# Substitutions in a minibinder against the copper-sensing repressor CsoR

The target was the bacterial copper-sensing transcriptional repressor CsoR: MGDEINENCSTCETETSGTRTAHHDEKIIKELINRLNRIEGQVRGVKGMIERHVYCDDVLNQITSAQSALDGVSKLLLEKHFKSCVKDRLSQGDDEVIDELLKTIFRMKR

The starting design was an 80-residue minibinder: SKRKIRRALRQLKRDYEDFVDFLNEVVIAKHELIDSIGSKSSRRAQRLKNKVSRHINEFKRETLREYRHEKRILERLLRQ

Co-folded model of the target and the binder:
């Protein structure tokens, strides 16, 4: 993955020969994907509005709605999905995962 | 237009409140996670919980300062 998560949740993505099996909450994964699918439609809608020369205020309102939806995805990831990866690293004595999490939260503010 | 400025003020306040609520939820969730790993009263657990609280409180102060700054700008525009 990226640098900031250091290989990110490497314990969450072990190589397998087929469908990856994770002990993650499958309900949360489905919710994340559903939200992202909806956001794809919102972004496509913004593109269409621009192509049709829709007034700037209406386009910006739609963009703001998509941004709010993405913020929800980020909060859900931080609250629910990364919990097992953070727990595993803390259980192994890796306290740096807390620092990485705080840095990630700081970036969301920006 | 003043109508758009008032709308921006309402949205600014909502965004601020939502982000503070999120930060409060993060503290609760991470304290619970830290406690779940071993003894709740261990020195390590308390140190990590204190670190989380301290950084989140600093984020909340910065967020409040930014909110107040932006609010003042918009309120000044309303009075033109």
């Amino acid at each position: 993955m990226g640098d900031e998560i250091n290989e990110n949740c490497s314990t969450c993505e072990t190589e397998t020969s087929g469908t990856r099996t994770a002990h993650h909450d499958e309900k949360i994964i489905k919710e994340l994907i559903n939200r992202l699918n909806r956001i794809e439609g919102q972004v496509r809608g913004v593109k269409g509005m621009i192509e049709r020369h829709v007034y700037c205020d209406d386009v910006l309102n739609q963009i703001t709605s998509a941004q709010s939806a993405l913020d929800g995805v980020s909060k859900l990831l931080l609250e629910k999905h990364f919990k097992s990866c953070v727990k595993d690293r803390l259980s192994q004595g890796d306290d740096e995962v807390i620092d990485e999490l705080l840095k990630t939260i700081f970036r969301m503010k920006r | 237009s003043k109508r758009k400025i008032r709308r921006a003020l309402r949205q600014l306040k909502r965004d601020y409140e939502d982000f503070v609520d999120f930060l409060n939820e993060v503290v609760i969730a991470k304290h619970e996670l830290i406690d779940s790993i071993g003894s709740k009263s261990s020195r390590r657990a308390q140190r990590l919980k204190n670190k989380v609280s301290r950084h989140i409180n600093e984020f909340k102060r910065e967020t409040l300062r930014e909110y107040r700054h932006e609010k003042r700008i918009l309120e000044r525009l309303l009075r033109q």

All structures and binding effects described here came from computation, not measurement.

1. The first variant was E66H, on the binder's second helix, where the glutamate had no lasting contact with the target. In a word, the predicted effect was neutral. The histidine found no steady partner either, which probably explains why the change in charge and shape mattered so little. Elsewhere, the salt bridge between binder K4 and target D57 dropped out. The starting design remained the incumbent, the design each new variant was built on and compared with.

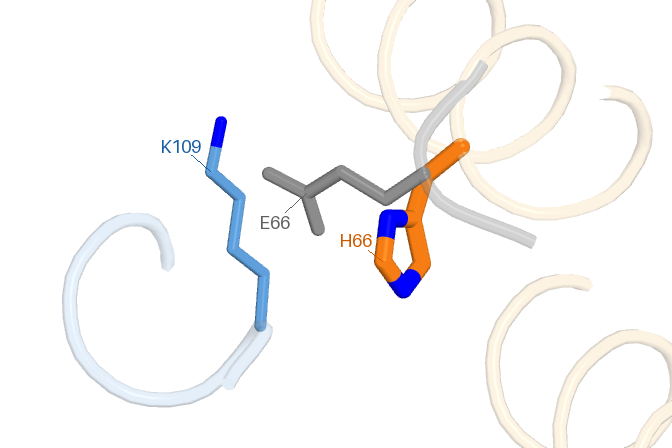
E66H near target K109, with the old side chain in gray, the new one in orange and the target residue in blue. Each close-up shows one of several predicted models, with close polar atoms joined by dashes; the discussion ignores those that don't recur across predictions.

2. V26M lengthened a first-helix valine that rested against target I105. The computed outcome was a complex about as stable as before, so the valine stayed. Methionine kept I105 and also reached target L78, while binder E62 gained a salt bridge to target K109 and binder K4 lost its bridge to target D57. The added nonpolar contact may have been offset by the cost of holding a flexible side chain still.

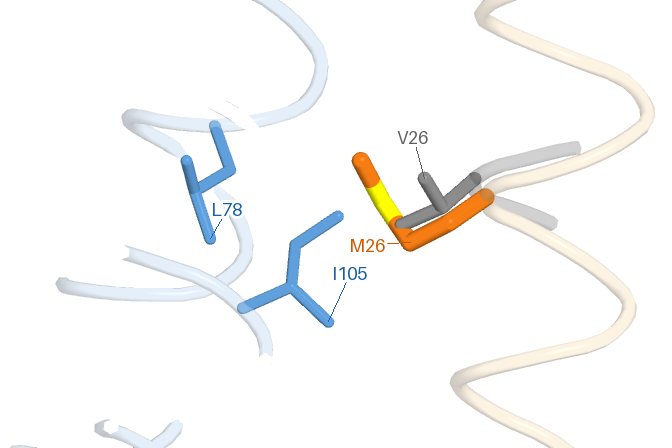
V26M with target residues L78 and I105.

3. E25Q removed the charge from a first-helix glutamate that sat close to another negative residue, target E79. The model estimated that binding hardly changed, and the substitution was not kept. Glutamine lay against E79 without the like-charge pairing, and the bridge from binder K4 to target D57 was again absent. The original repulsion may have been mild, as it often is when water can screen the charges.

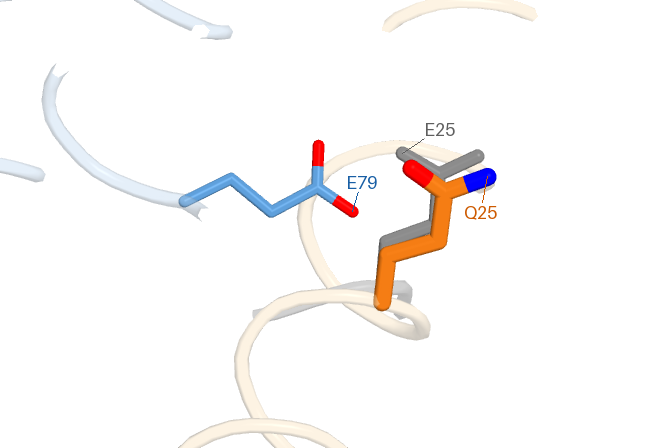
E25Q beside target E79.

4. I34F put an aromatic ring in place of a first-helix isoleucine that only grazed target L90 and I98. With it in the binder, predicted affinity held level, and the incumbent stood. The ring settled against both residues, and binder A29 and L33 picked up target F82. Among other shifts, however, binder K30 lost target L101 and binder L33 lost target V86. The larger side chain seemed to redistribute the packing without improving it overall.

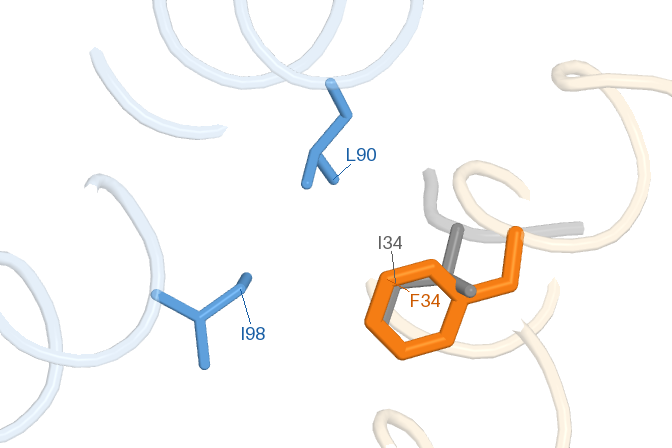
I34F with target residues L90 and I98.

5. F19Y added a hydroxyl to a first-helix phenylalanine that lay against target K109. If I had to sum up the prediction in a word, it would be neutral. Tyrosine made the same contact, suggesting that the ring did the work and the hydroxyl had little to add. The incumbent kept its phenylalanine.

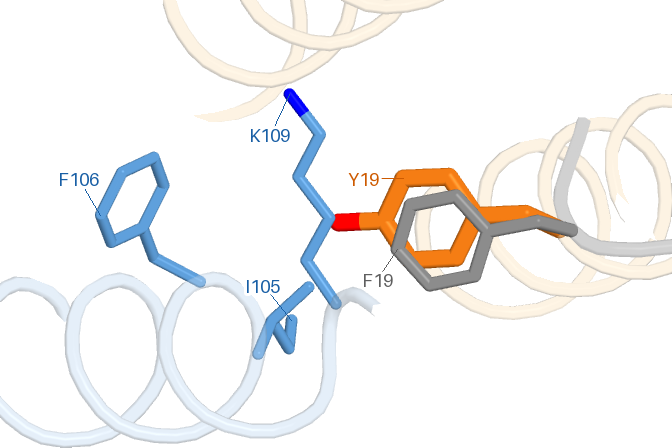
F19Y with target residues I105, F106 and K109.

6. I28V trimmed a first-helix isoleucine that had no regular partner on the target. The modelled outcome left the stability of the complex essentially unchanged, and the variant was set aside. Valine also stayed out of the interface, the likely reason for the flat result. A salt bridge appeared between binder E62 and target K109, while the one between binder K4 and target D57 disappeared.

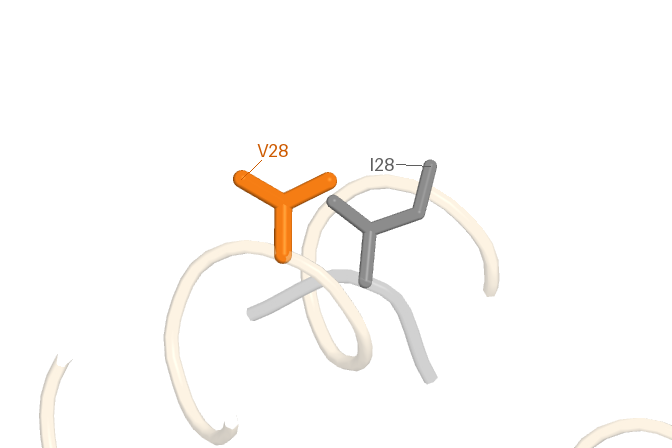
I28V, with no target residue near enough to be drawn.

7. F22I exchanged a first-helix phenylalanine, nestled against target K75 and M108, for a smaller, branched side chain. The model estimated that this sharply diminished binding, and F22 was retained. The variant could not be placed reliably on the target, so its contacts were unknown. Since isoleucine is also hydrophobic, the result suggested that the ring's size or flat shape was what mattered.

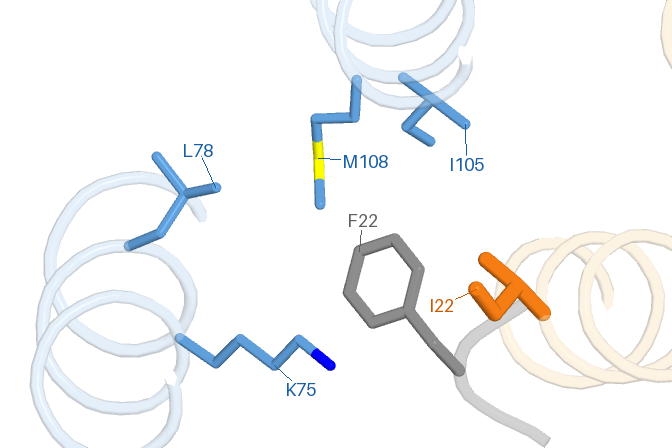
F22I with target residues K75, L78, I105 and M108.

8. K30L replaced a first-helix lysine that hydrogen-bonded to the backbone of target L78 and leaned on target L101. When leucine went into the binder, predicted affinity rose, and this variant became the incumbent. Leucine gave up the hydrogen bond, kept L101 and added target F82, which neighboring binder A29 now touched too. The side chains in this patch of the target are nonpolar, so leucine probably suited it better than a lysine, whose charge is costly to pull away from water.

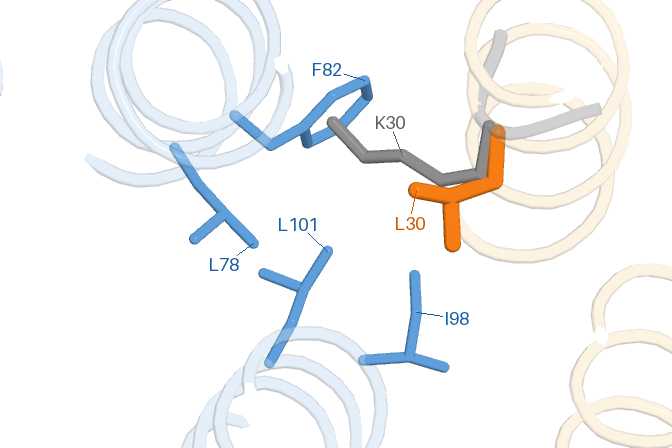
K30L with target residues L78, F82, I98 and L101.

9. K4M, near the beginning of the first helix, removed the lysine that formed a salt bridge with target D57. The one-word verdict on predicted binding was better, and K4M joined K30L in the incumbent. Methionine rested against target C56, while binder R7 gained packing against target L60 and a hydrogen bond to target N61. Earlier variants had shed the K4 bridge at no evident cost, and trading it away here may have let this end of the helix sit more snugly.

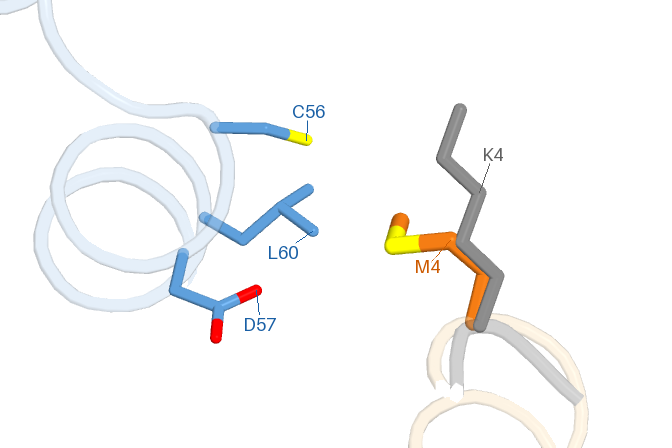
K4M with target C56, D57 and L60, shown with the previous binder laid onto the new pose.

10. L48G stripped the side chain from a second-helix leucine that pressed against target D95. The predicted outcome was a severely destabilized complex, and the variant was dropped. Glycine made no lasting contact, and binder R44 lost its hydrogen bond to the backbone of target L90. The damage plausibly came both from the gap left at the interface and from glycine's flexibility, which tends to weaken a helix.

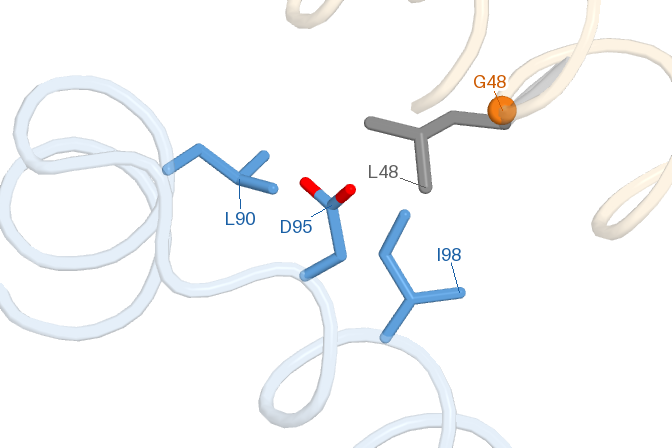
L48G with target residues L90, D95 and I98.

11. F22A returned to the first-helix phenylalanine, which in the incumbent touched target K75, L78, I105 and M108. By the model's estimate, binding fell steeply, so F22 stayed again. Alanine had no steady hold on the target. Farther away, binder R3 lost its salt bridge to target D57, and binder R7 lost target L60 and N61. Together with F22I, this pointed to the ring as an anchor that spanned target helices and helped position the binder's whole first helix.

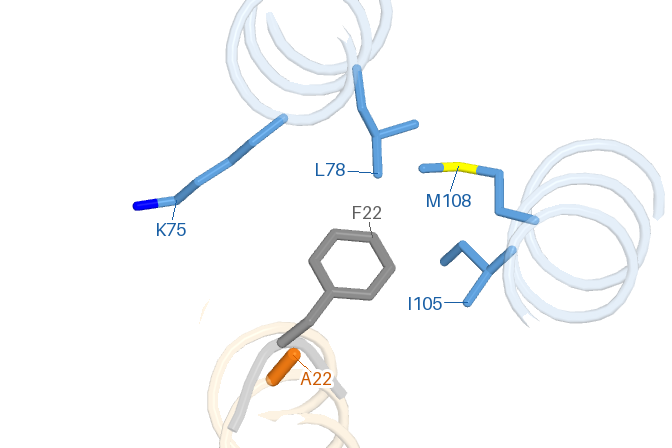
F22A with target residues K75, L78, I105 and M108.

12. R3A cut back the first-helix arginine that paired with target D57. With alanine in its place, computed affinity held, and the incumbent was unchanged. The salt bridge vanished and nothing replaced it. An ion pair near the tip of a helix is often mobile and exposed to water, which could be why this one counted for little.

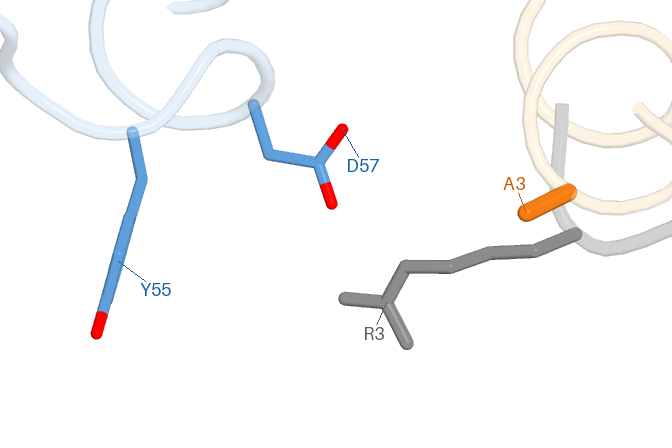
R3A with target residues Y55 and D57.

13. F19W enlarged the first-helix ring that sat against target K109. Summed up in a word, the prediction was neutral, and the substitution was not carried forward. Tryptophan covered target I105 and M108 as well as K109, but the broader footprint brought no clear benefit. As with F19Y, it appeared that phenylalanine already supplied most of what an aromatic residue could offer here.

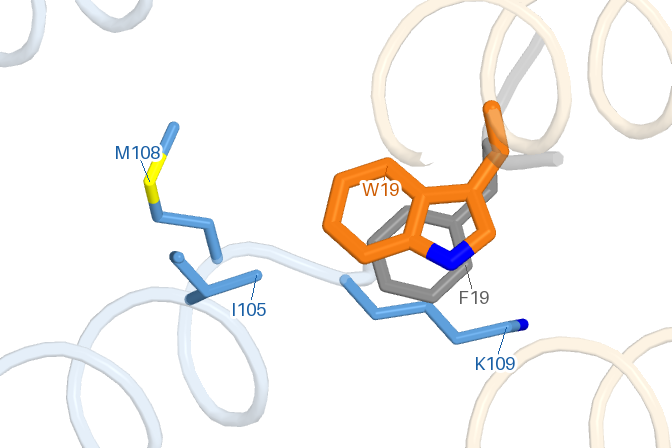
F19W with target residues I105, M108 and K109.

14. R47K swapped one positive residue for another on the second helix, where the arginine formed a salt bridge with target D95. The computed outcome was a complex of much the same stability, and the arginine stayed. The shorter lysine made no persistent contact with the target. Binder R44 also paired with D95, which may have made the bridge from position 47 dispensable.

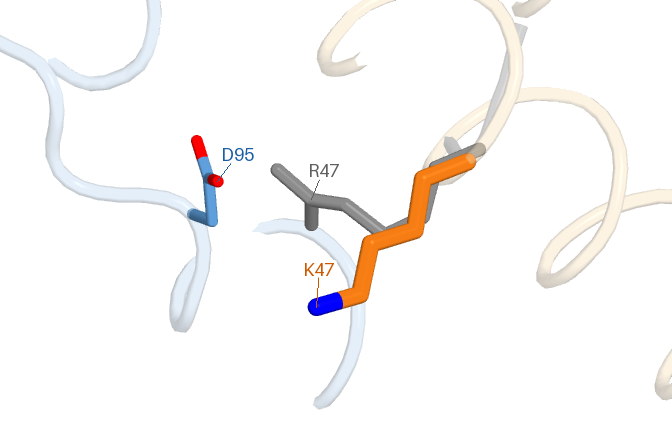
R47K beside target D95.

15. L23I changed the branching of a first-helix leucine that just brushed target I105. The model estimated that this weakened binding, so the leucine was kept. Isoleucine touched I105 just as lightly, while binder F59 shifted from target L102 to target K109. These contacts did not clearly explain the loss. One possibility is that branching next to the backbone disturbed the fit between the binder's own helices.

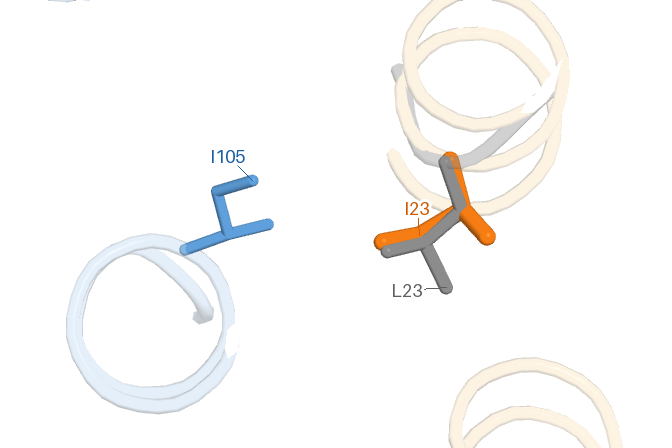
L23I beside target I105.

16. F59Y added a hydroxyl to a second-helix phenylalanine lying against target L102 and F106. With tyrosine in the binder, expected affinity stayed about where it was, as did the incumbent. The ring kept both contacts and gained a hydrogen bond to the backbone of L102, and binder R3 formed another with target Y55. A new hydrogen bond often just replaces one to water, which may explain the lack of a net gain.

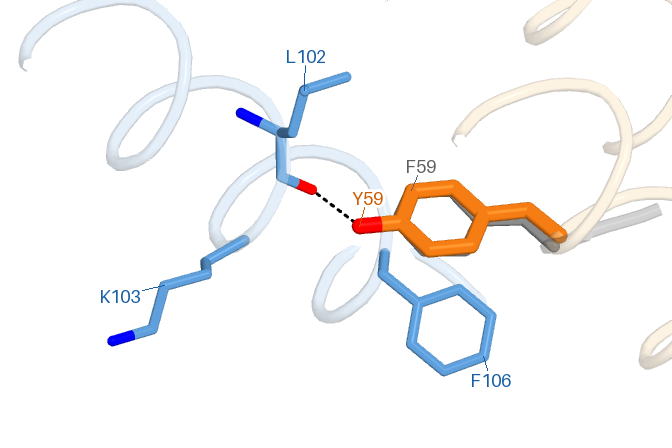
F59Y with target residues L102, K103 and F106.

17. I37V shortened an isoleucine toward the end of the first helix that touched target L90. Neutral was again the word for the predicted effect, and the isoleucine remained. Valine still reached L90, so the smaller nonpolar side chain was apparently enough for this contact.

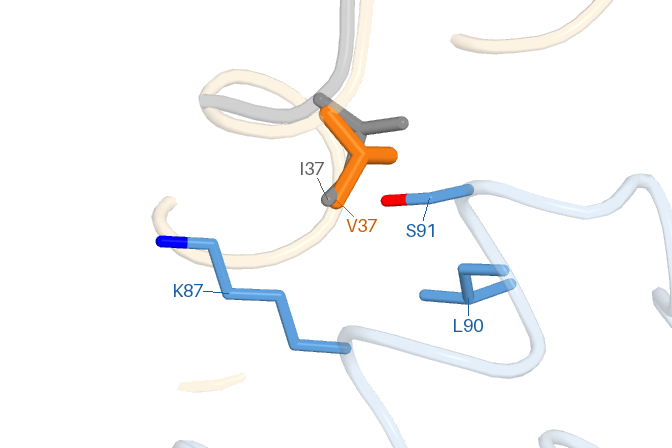
I37V with target residues K87, L90 and S91.

18. R7F replaced the first-helix arginine that lay along target L60 and hydrogen-bonded to target N61. The modelled outcome was no real change in the stability of the complex, and the variant was not adopted. Phenylalanine kept L60 but lost the hydrogen bond, while binder R3 came to rest against target Y55. Nonpolar packing may have roughly made up for the missing polar contact.

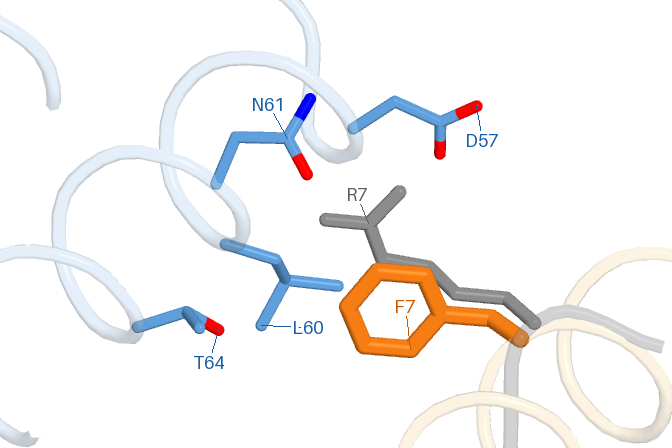
R7F with target residues D57, L60, N61 and T64.

19. H55E introduced a negative charge on the second helix, where histidine had rested on target L102. The model estimated that this boosted binding, and the variant became the incumbent. Glutamate kept L102 but sat close to target D99, a like-charge pairing that would normally be unfavorable. Nearby, binder I56 gained target F106, and binder F59 moved from target L102 to target K109. The contacts left the cause uncertain, especially since the same F59 shift had accompanied a loss in L23I. The new I56 packing may have helped, as may glutamate's greater tendency to form helices.

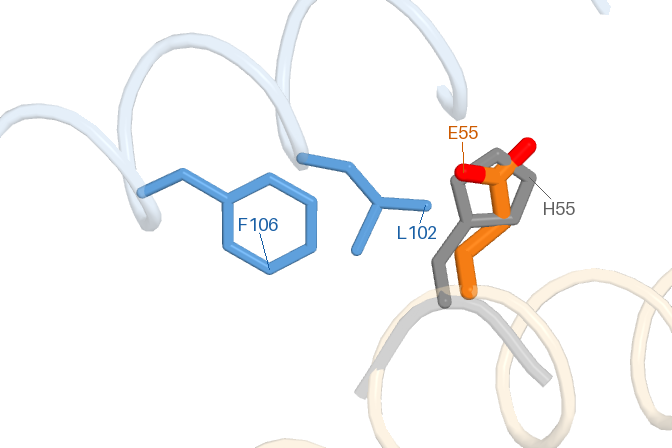
H55E with target residues L102 and F106.

The best design overall carried K4M, K30L and H55E. It was predicted to bind far better than the starting design, and its interface was modelled with confidence.

Its sequence was: SKRMIRRALRQLKRDYEDFVDFLNEVVIALHELIDSIGSKSSRRAQRLKNKVSREINEFKRETLREYRHEKRILERLLRQ

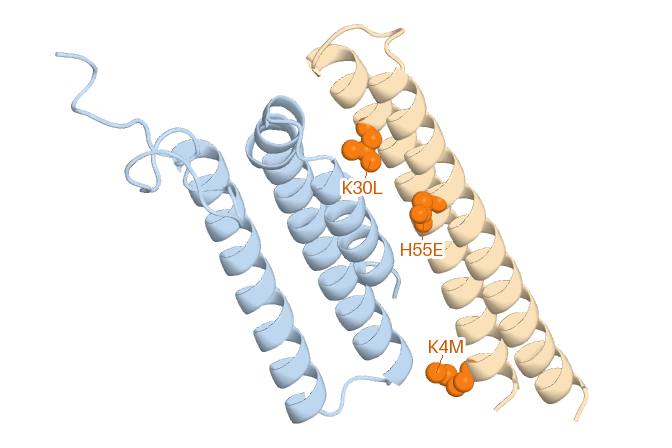
The final complex, with the target in pale blue, the binder in pale orange and the side chains that differ from the start as orange spheres.

The predictions favored a binder that laid a largely nonpolar helical face across the target's helices. The clearest anchor was binder F22, against target K75, L78, I105 and M108, where neither isoleucine nor alanine could stand in for the ring. On the second helix, binder L48 was far better than glycine beside target D95. Leucine was also preferred to lysine at binder position 30, facing target F82 and L101, and to isoleucine at position 23, which touched target F106 in the final model. Binder position 19 accepted each aromatic residue tried, and positions 26 and 37 tolerated modest changes in nonpolar size.

Around that core, the predictions favored methionine at binder position 4 and glutamate at position 55. Both may have acted partly through their neighbors, and the contact between binder M4 and target C56 was not among those in the final model. Salt bridges linked the binder to target D57, D95, D99, K109 and R110, but those from binder R3 and R47 could each be removed at little predicted cost. Larger side chains at binder positions 19, 26 and 34 and an extra hydrogen bond at 59 added contacts without a clear predicted gain. The changes to avoid, by these predictions, were shrinking the ring at 22, putting glycine at 48, moving to isoleucine at 23 and returning lysine to the nonpolar patch at 30.